Student: The target is the UPF0102 protein THEYE_A1950 from Thermodesulfovibrio yellowstonii.

Target sequence: MARIELGKEGEKLAIDYLLTKGYKILEKNFRTPFGEIDIIAKDGNFIVIIEVKRRLSDKFGKPELSVNYTKQQKLKKLALYYISMLKKEYPVRFDVIAINDKKIEHIENAFF

Starting minibinder sequence: QFELYQRMIFKFVGGEGREVRLIVFVLVVAGDIEEAREYIKGLSKKDLDTAEKLLKQIMNSPEYKELSEENQRKAKIYLKIVKEAKQ

Predicted structure:
């Protein structure tokens, strides 16, 4: 399906972007009892929880860059689950990568 | 705040029943009451004991006072739900 292929393309674009910025990719589509994290990466000492936002057919608007409160709480649950698997504490950051067509906008520290 | 949660995970979430303790803790700091009620309602008697012990440990800790009032209230509510489910 075209939507499935575009989904893989969007994730691929985000990962390629992150690699060019020097991030290490730790997980893709990481599943937990609370849902799934799109990308988990490492930027220096930071564990970075990344939400990828895309517009598949929007010809006028940009992807919404903000993350609403409900989604923020969900991502925090997911992050806590992931960190519980690590052997030490790391600083954690929540980022958004927005993709409109093939243009990427990366918002570091999108929320706390 | 997130650093506080990380510290609490390393302090309270380990050993036997780790998965149950982790999920209950996450529900305290980032979940809501209906989500927690549904999870707790489905626990075995052994897992309910685990959840009760965790919630009591958290509530008796100095870290509990660092939690928001909302999260403190949720911990109290979840403990009540656990106790009711054990009856």
């Amino acid at each position: 399906m075209a939507r499935i292929e575009l989904g893989k393309e969007g994730e691929k674009l985000a990962i390629d972007y992150l690699l060019t910025k020097g991030y290490k990719i730790l997980e893709k589509n990481f599943r937990t009892p609370f849902g799934e994290i799109d990308i988990i990466a490492k930027d220096g000492n930071f564990i970075v929880i990344i939400e990828v936002k895309r517009r598949l057919s929007d010809k006028f608007g940009k992807p919404e860059l903000s993350v609403n409160y409900t989604k923020q709480q969900k991502l925090k649950k997911l992050a806590l689950y992931y960190i519980s698997m690590l052997k030490k504490e790391y600083p954690v950051r929540f980022d958004v990568i927005a993709i409109n067509d093939k243009k990427i906008e990366h918002i570091e520290n999108a929320f706390f | 705040q997130f650093e506080l949660y990380q510290r609490m995970i390393f302090k309270f979430v380990g050993g036997e029943g780790r998965e149950v303790r982790l999920i209950v803790f996450v529900l305290v700091v980032a979940g809501d009451i209906e989500e927690a009620r549904e999870y707790i309602k489905g626990l075995s008697k052994k897992d309910l004991d685990t959840a009760e012990k965790l919630l009591k440990q958290i509530m008796n800790s100095p870290e509990y006072k660092e939690l928001s009032e909302e999260n403190q209230r949720k911990a109290k509510i979840y403990l009540k739900i656990v106790k009711e489910a054990k009856q």

Tutor: All the structures and binding effects we discuss are computed, not measured.

Student: What happens with lysine in place of the binder's Glu69?

Tutor: The mutation is predicted to be neutral, so the starting design stays. Position 69 lies in the binder's sixth helix, and neither side chain makes lasting contact with the target, which probably explains why reversing the charge matters so little.

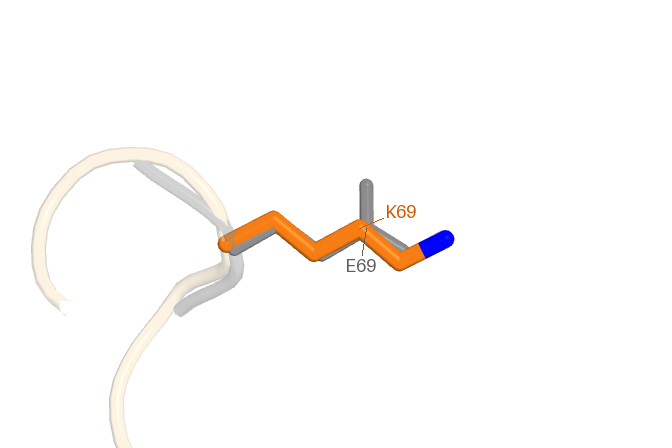
Lysine in place of Glu69, with the old side chain gray and the new one orange; no target residue, otherwise blue, is near enough to be drawn. Dashes in these pictures mark polar contacts in a single prediction; some don't hold up in repeat predictions, and the text doesn't count them.

Student: What about methionine in place of Phe2 in the binder's first helix, together with tyrosine in place of Leu22 in its second?

Tutor: This variant is expected to be a weaker binder, and is set aside. Phe2 rests against the target's Lys76, Ala79, Leu80, Ile83, Val92 and Phe94, whereas methionine here reaches only Leu80. Leu22 lies against the target's Tyr81 and Ser84. Tyrosine leaves Ser84, spreads over Pro33, Phe34, Leu80 and Tyr81, and hydrogen-bonds to the backbone of Lys77. The binder's Leu27 also loses the target's Phe34. This variant alone cannot tell us which mutation is responsible.

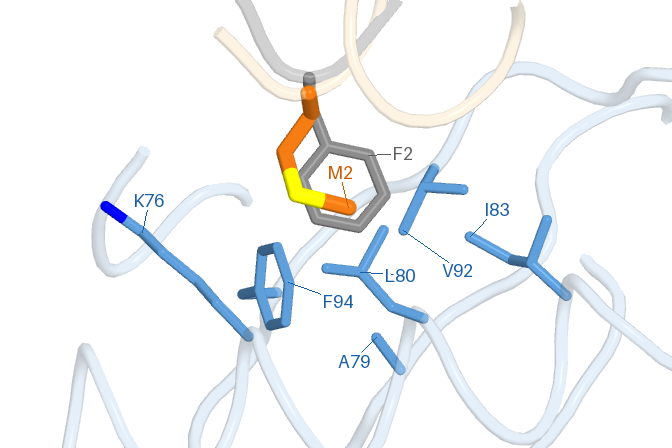
Methionine in place of Phe2, with the target's Lys76, Ala79, Leu80, Ile83, Val92 and Phe94.

Student: And phenylalanine in place of Arg18, in the binder's second helix?

Tutor: The predicted effect is negative, so arginine stays. It lies against the target's Ser84 and hydrogen-bonds to both its side chain and its backbone. Phenylalanine still touches the serine but has no hydrogen-bond donor in its ring, which is the likely cost.

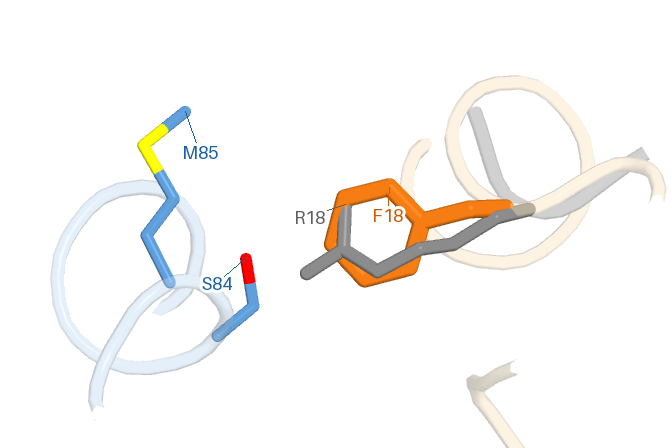
Phenylalanine in place of Arg18, beside the target's Ser84 and Met85.

Student: Further along that helix, how does isoleucine in place of Leu27 fare?

Tutor: The modelled interaction is about as strong as before, and leucine is kept. Both side chains touch Phe34, in a target loop. They are equally large and similarly hydrophobic, and the ring seems to accept either branching pattern.

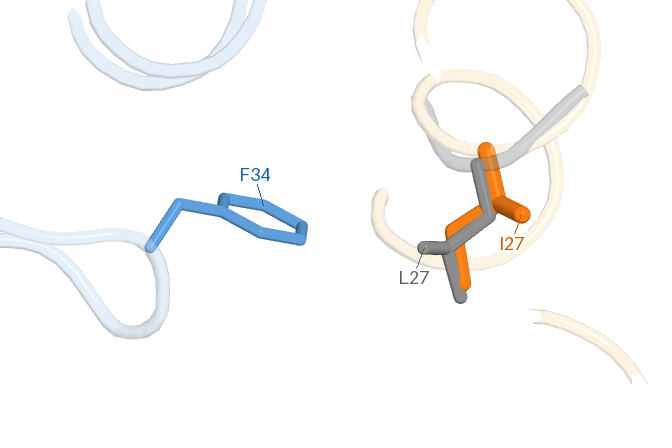
Isoleucine in place of Leu27, beside the target's Phe34.

Student: What does aspartate in place of the binder's Phe2 do?

Tutor: That variant is predicted to bind more weakly and is dropped. Where phenylalanine spans a largely hydrophobic patch between the target's helix and strands, aspartate only grazes Val92. The binder's Ile9 also loses the target's Leu80. A short, charged side chain is probably a poor match for a surface that cannot replace the water around it.

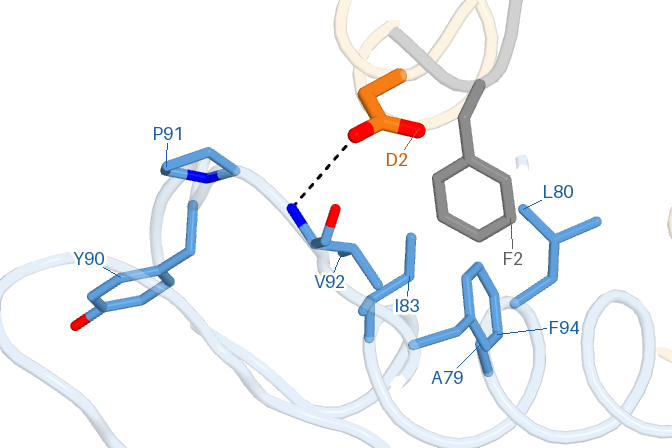
Aspartate in place of Phe2, with target residues including Leu80, Ile83, Val92 and Phe94.

Student: How about glutamate in place of Lys56, in the binder's fourth helix?

Tutor: Predicted binding is essentially unchanged, so we stay with the starting design. As at position 69, the charge is reversed where neither residue engages the target in any sustained way.

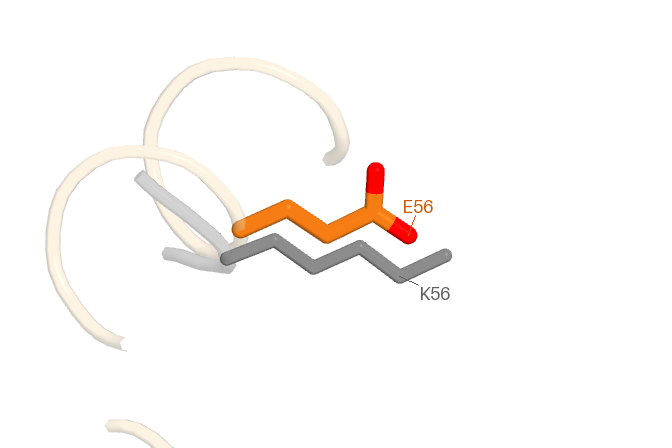
Glutamate in place of Lys56, with no target residue near enough to be drawn.

Student: What comes of lysine in place of Val26, in the binder's second helix?

Tutor: It is predicted to be severely deleterious, and valine stays. Val26 nestles among the target's Phe34, Lys77 and Leu80. With lysine there is no reliable modelled arrangement of the complex, so I cannot describe new contacts. Plausibly, a long, positive side chain is unwelcome between hydrophobic residues and next to another lysine.

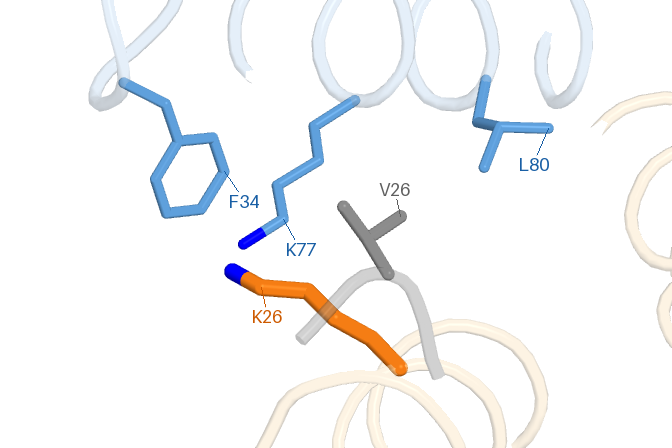
Lysine in place of Val26, with the target's Phe34, Lys77 and Leu80.

Student: And glutamine in place of Ala30, a turn further on?

Tutor: The predicted effect is negligible, and the mutation is not kept. Alanine touches the target's Lys77, and glutamine reaches Lys76 as well. There appears to be room for a longer side chain, but extra contact does not guarantee a gain.

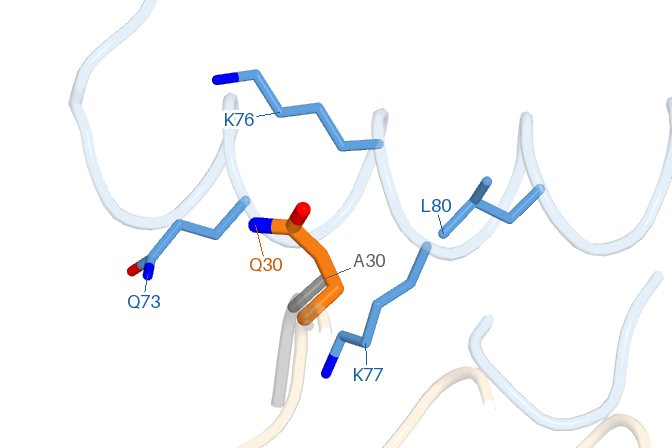
Glutamine in place of Ala30, with the target's Gln73, Lys76, Lys77 and Leu80.

Student: What about methionine in place of the binder's Phe2, on its own?

Tutor: This variant is predicted to bind more tightly and becomes the best design so far. Methionine retains the target's Leu80, Val92 and Phe94 while giving up Lys76, Ala79 and Ile83. Its flexible hydrophobic chain may settle in more comfortably than a rigid ring, though the contacts alone do not explain the gain. The result also points to Tyr22 as the liability in the earlier pair.

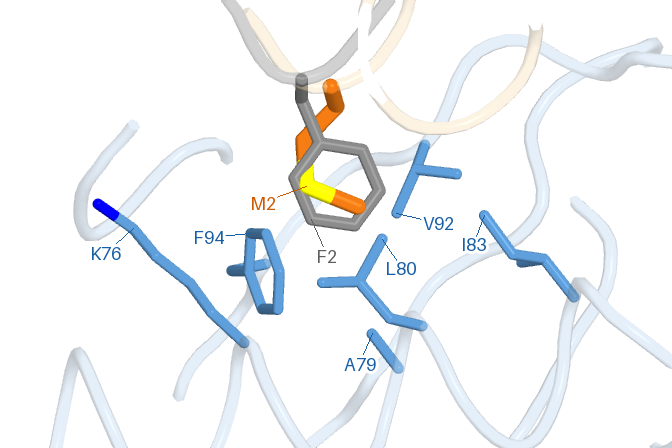
Methionine in place of Phe2 as a single mutation, with the target's Lys76, Ala79, Leu80, Ile83, Val92 and Phe94.

Student: With Met2 carried forward, what does histidine in place of the binder's Arg18 do?

Tutor: The modelled interaction gets weaker, so arginine remains. Histidine makes only glancing contact with the target's Ser84, and the hydrogen bonds disappear. It can donate such bonds, unlike phenylalanine, but is probably too short to do so here. Both results suggest that the position needs reach as well as polarity.

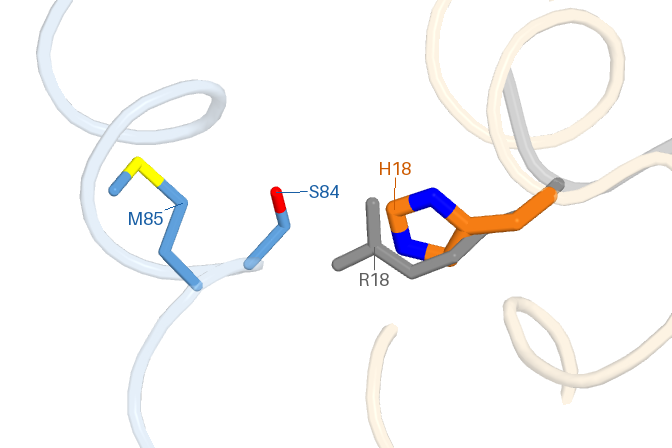
Histidine in place of Arg18, beside the target's Ser84 and Met85.

Student: How does phenylalanine in place of the binder's Leu27 turn out?

Tutor: Its predicted effect is negative, and it is not adopted. The new ring touches the target's Phe34 just as leucine does, but the binder's Ile9 loses the target's Leu80. Since isoleucine is tolerated, the greater bulk may be nudging the binder out of position.

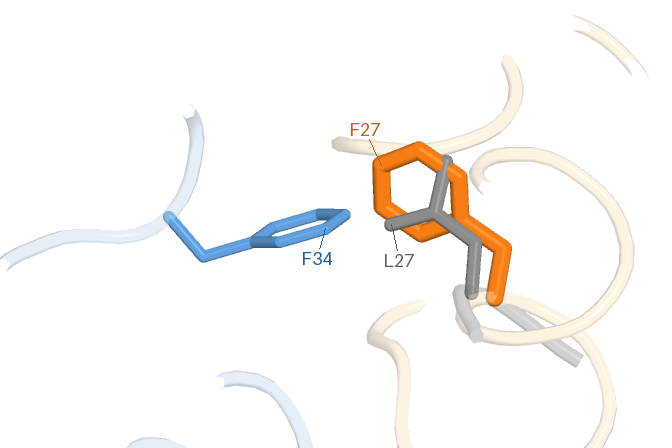
Phenylalanine in place of Leu27, beside the target's Phe34.

Student: What about aspartate in place of the binder's Leu22?

Tutor: We expect a weaker binder, so leucine stays. Aspartate still touches the target's Tyr81 and Ser84 and adds a hydrogen bond to Ser84. Elsewhere, the binder's Ile23 gains the target's Tyr81, and its Glu35 gains Phe34. However, the binder's Arg18 loses its hydrogen bond to the Ser84 side chain, its Glu19 loses one to Tyr81, and its Ile9 leaves Leu80. The new charge seems to disrupt more than it contributes.

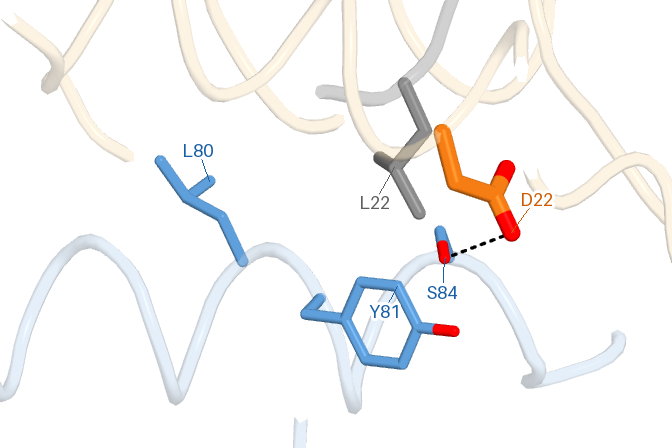
Aspartate in place of Leu22, with the target's Leu80, Tyr81 and Ser84.

Student: And tryptophan in place of that same Leu22?

Tutor: The variant is predicted to bind far more weakly and is discarded. Tryptophan keeps the target's Tyr81 and Ser84, adds Phe34 and Leu80, and hydrogen-bonds to the Leu80 backbone. But the binder's Glu19 loses Tyr81 altogether, and its Leu27 loses Phe34, as in the Tyr22 variant. A large ring here apparently makes its contacts at its neighbors' expense.

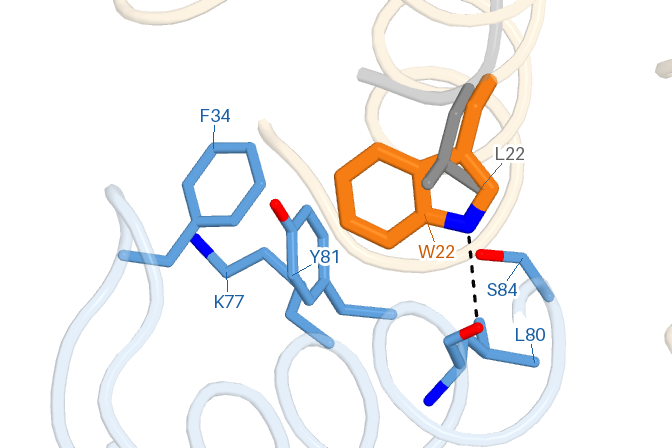
Tryptophan in place of Leu22, with the target's Phe34, Lys77, Leu80, Tyr81 and Ser84.

Student: What happens with arginine in place of Gln6 in the binder's first helix, plus serine in place of Glu35 in its third?

Tutor: The modelled interaction gets much weaker, and neither mutation is kept. In the best design so far, Gln6 touches the target's Ile83 and Glu89 and hydrogen-bonds to the backbone of Tyr90, while Glu35 forms a salt bridge with the target's Lys77. The variant yields no trustworthy placement on the target. Serine cannot make that salt bridge, and arginine may not fit glutamine's site, but the two effects cannot be separated.

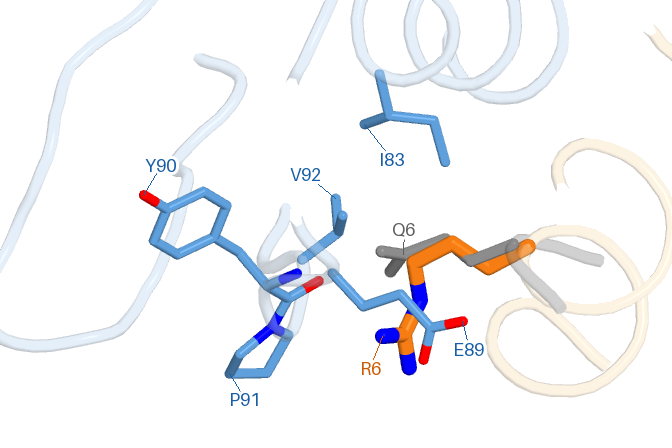
Arginine in place of Gln6, with the target's Ile83, Glu89, Tyr90, Pro91 and Val92.

Student: How about tryptophan in place of Tyr5 in the binder's first helix, with leucine in place of its Ala30?

Tutor: The pair is predicted to be beneficial, making this the best design so far. Tryptophan lies against the target's Leu80, as tyrosine does. Leucine keeps alanine's contact with the target's Lys77 and extends to Lys76 and Leu80. Lysines have long hydrocarbon stems, so leucine can suit them. Fuller hydrophobic cover around Leu80 may be the reason, but either mutation or both could supply the gain.

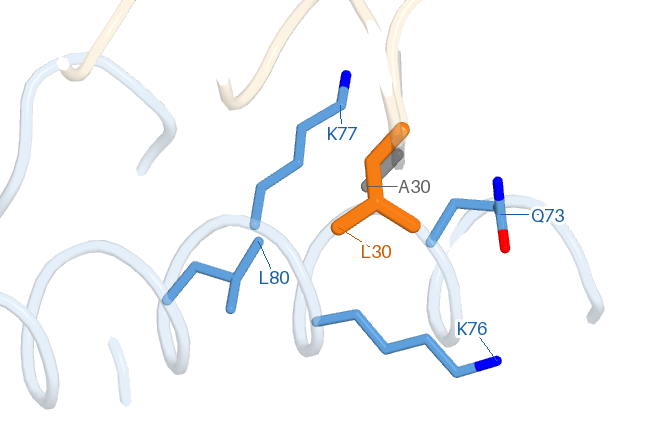
Leucine in place of Ala30, with the target's Gln73, Lys76, Lys77 and Leu80.

Student: Keeping Met2, Trp5 and Leu30, what does isoleucine in place of the binder's Val26 do?

Tutor: The predicted effect is positive, and this becomes the best design so far. Isoleucine preserves valine's contacts with the target's Phe34, Lys77 and Leu80 and also reaches Tyr81. It is branched like valine and one carbon larger, so it probably fills spare room without the charge that lysine brings.

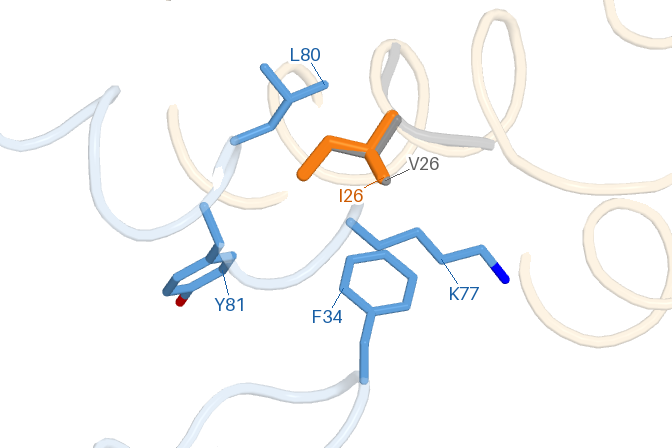
Isoleucine in place of Val26, with the target's Phe34, Lys77, Leu80 and Tyr81.

Student: On that design, what about leucine in place of Ile9, in the binder's first helix?

Tutor: The variant is expected to be a stronger binder, and the mutation is kept. Isoleucine touches the target's Leu80 and Ser84; leucine keeps Ser84 and exchanges Leu80 for Ile83. The binder's Phe10 now reaches Ile83 too. Moving the branch point may let both settle better against that residue. Evidently, losing the contact between position 9 and Leu80 need not be costly in itself.

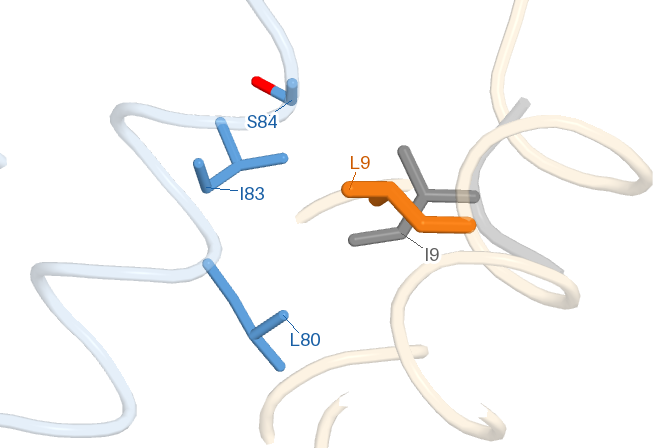
Leucine in place of Ile9, with the target's Leu80, Ile83 and Ser84.

Student: Which design comes out best overall?

Tutor: That last one, with Met2, Trp5, Leu9, Ile26 and Leu30. It is predicted to bind far more tightly than the starting design, and its interface is modelled with confidence.

Final sequence: QMELWQRMLFKFVGGEGREVRLIVFILVVLGDIEEAREYIKGLSKKDLDTAEKLLKQIMNSPEYKELSEENQRKAKIYLKIVKEAKQ

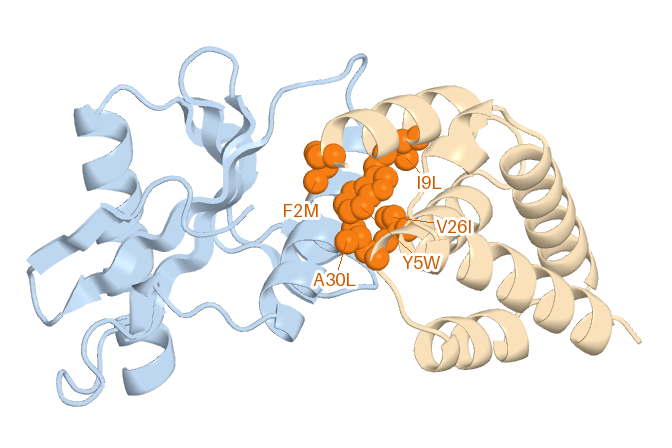
The whole final complex, with the target pale blue, the binder pale orange and the side chains that differ from the start as orange spheres.

Student: So what does this target want from a binder?

Tutor: The predictions favor hydrophobic side chains from the binder's first and second helices, fitted around the target helix that carries Lys77, Leu80, Tyr81, Ile83 and Ser84. They favor methionine at binder position 2, reaching the target's Val92 and Phe94, leucine at 9 and 22, isoleucine at 26, and leucine or isoleucine at 27, against the target's Phe34. Trp5 and Leu30 are favored as a pair. The binder's Phe10 covers the target loop from Leu86 to Glu89, though no variant tests it.

Among the polar contacts, the predictions favor the binder's Arg18, a long hydrogen-bond donor for the target's Ser84. They also favor leaving its Gln6 and Glu35 in place, for the Tyr90 backbone and Lys77, although these are only changed together. The binder's Glu19 hydrogen-bonds to the target's Tyr81 and is never mutated.

They argue against aspartate at binder positions 2 and 22, lysine at 26, and aromatic rings at 18, 22 and 27, while charge reversals away from the interface make little difference. Above all, they favor side chains that fit without displacing their neighbors over those that simply touch more of the target.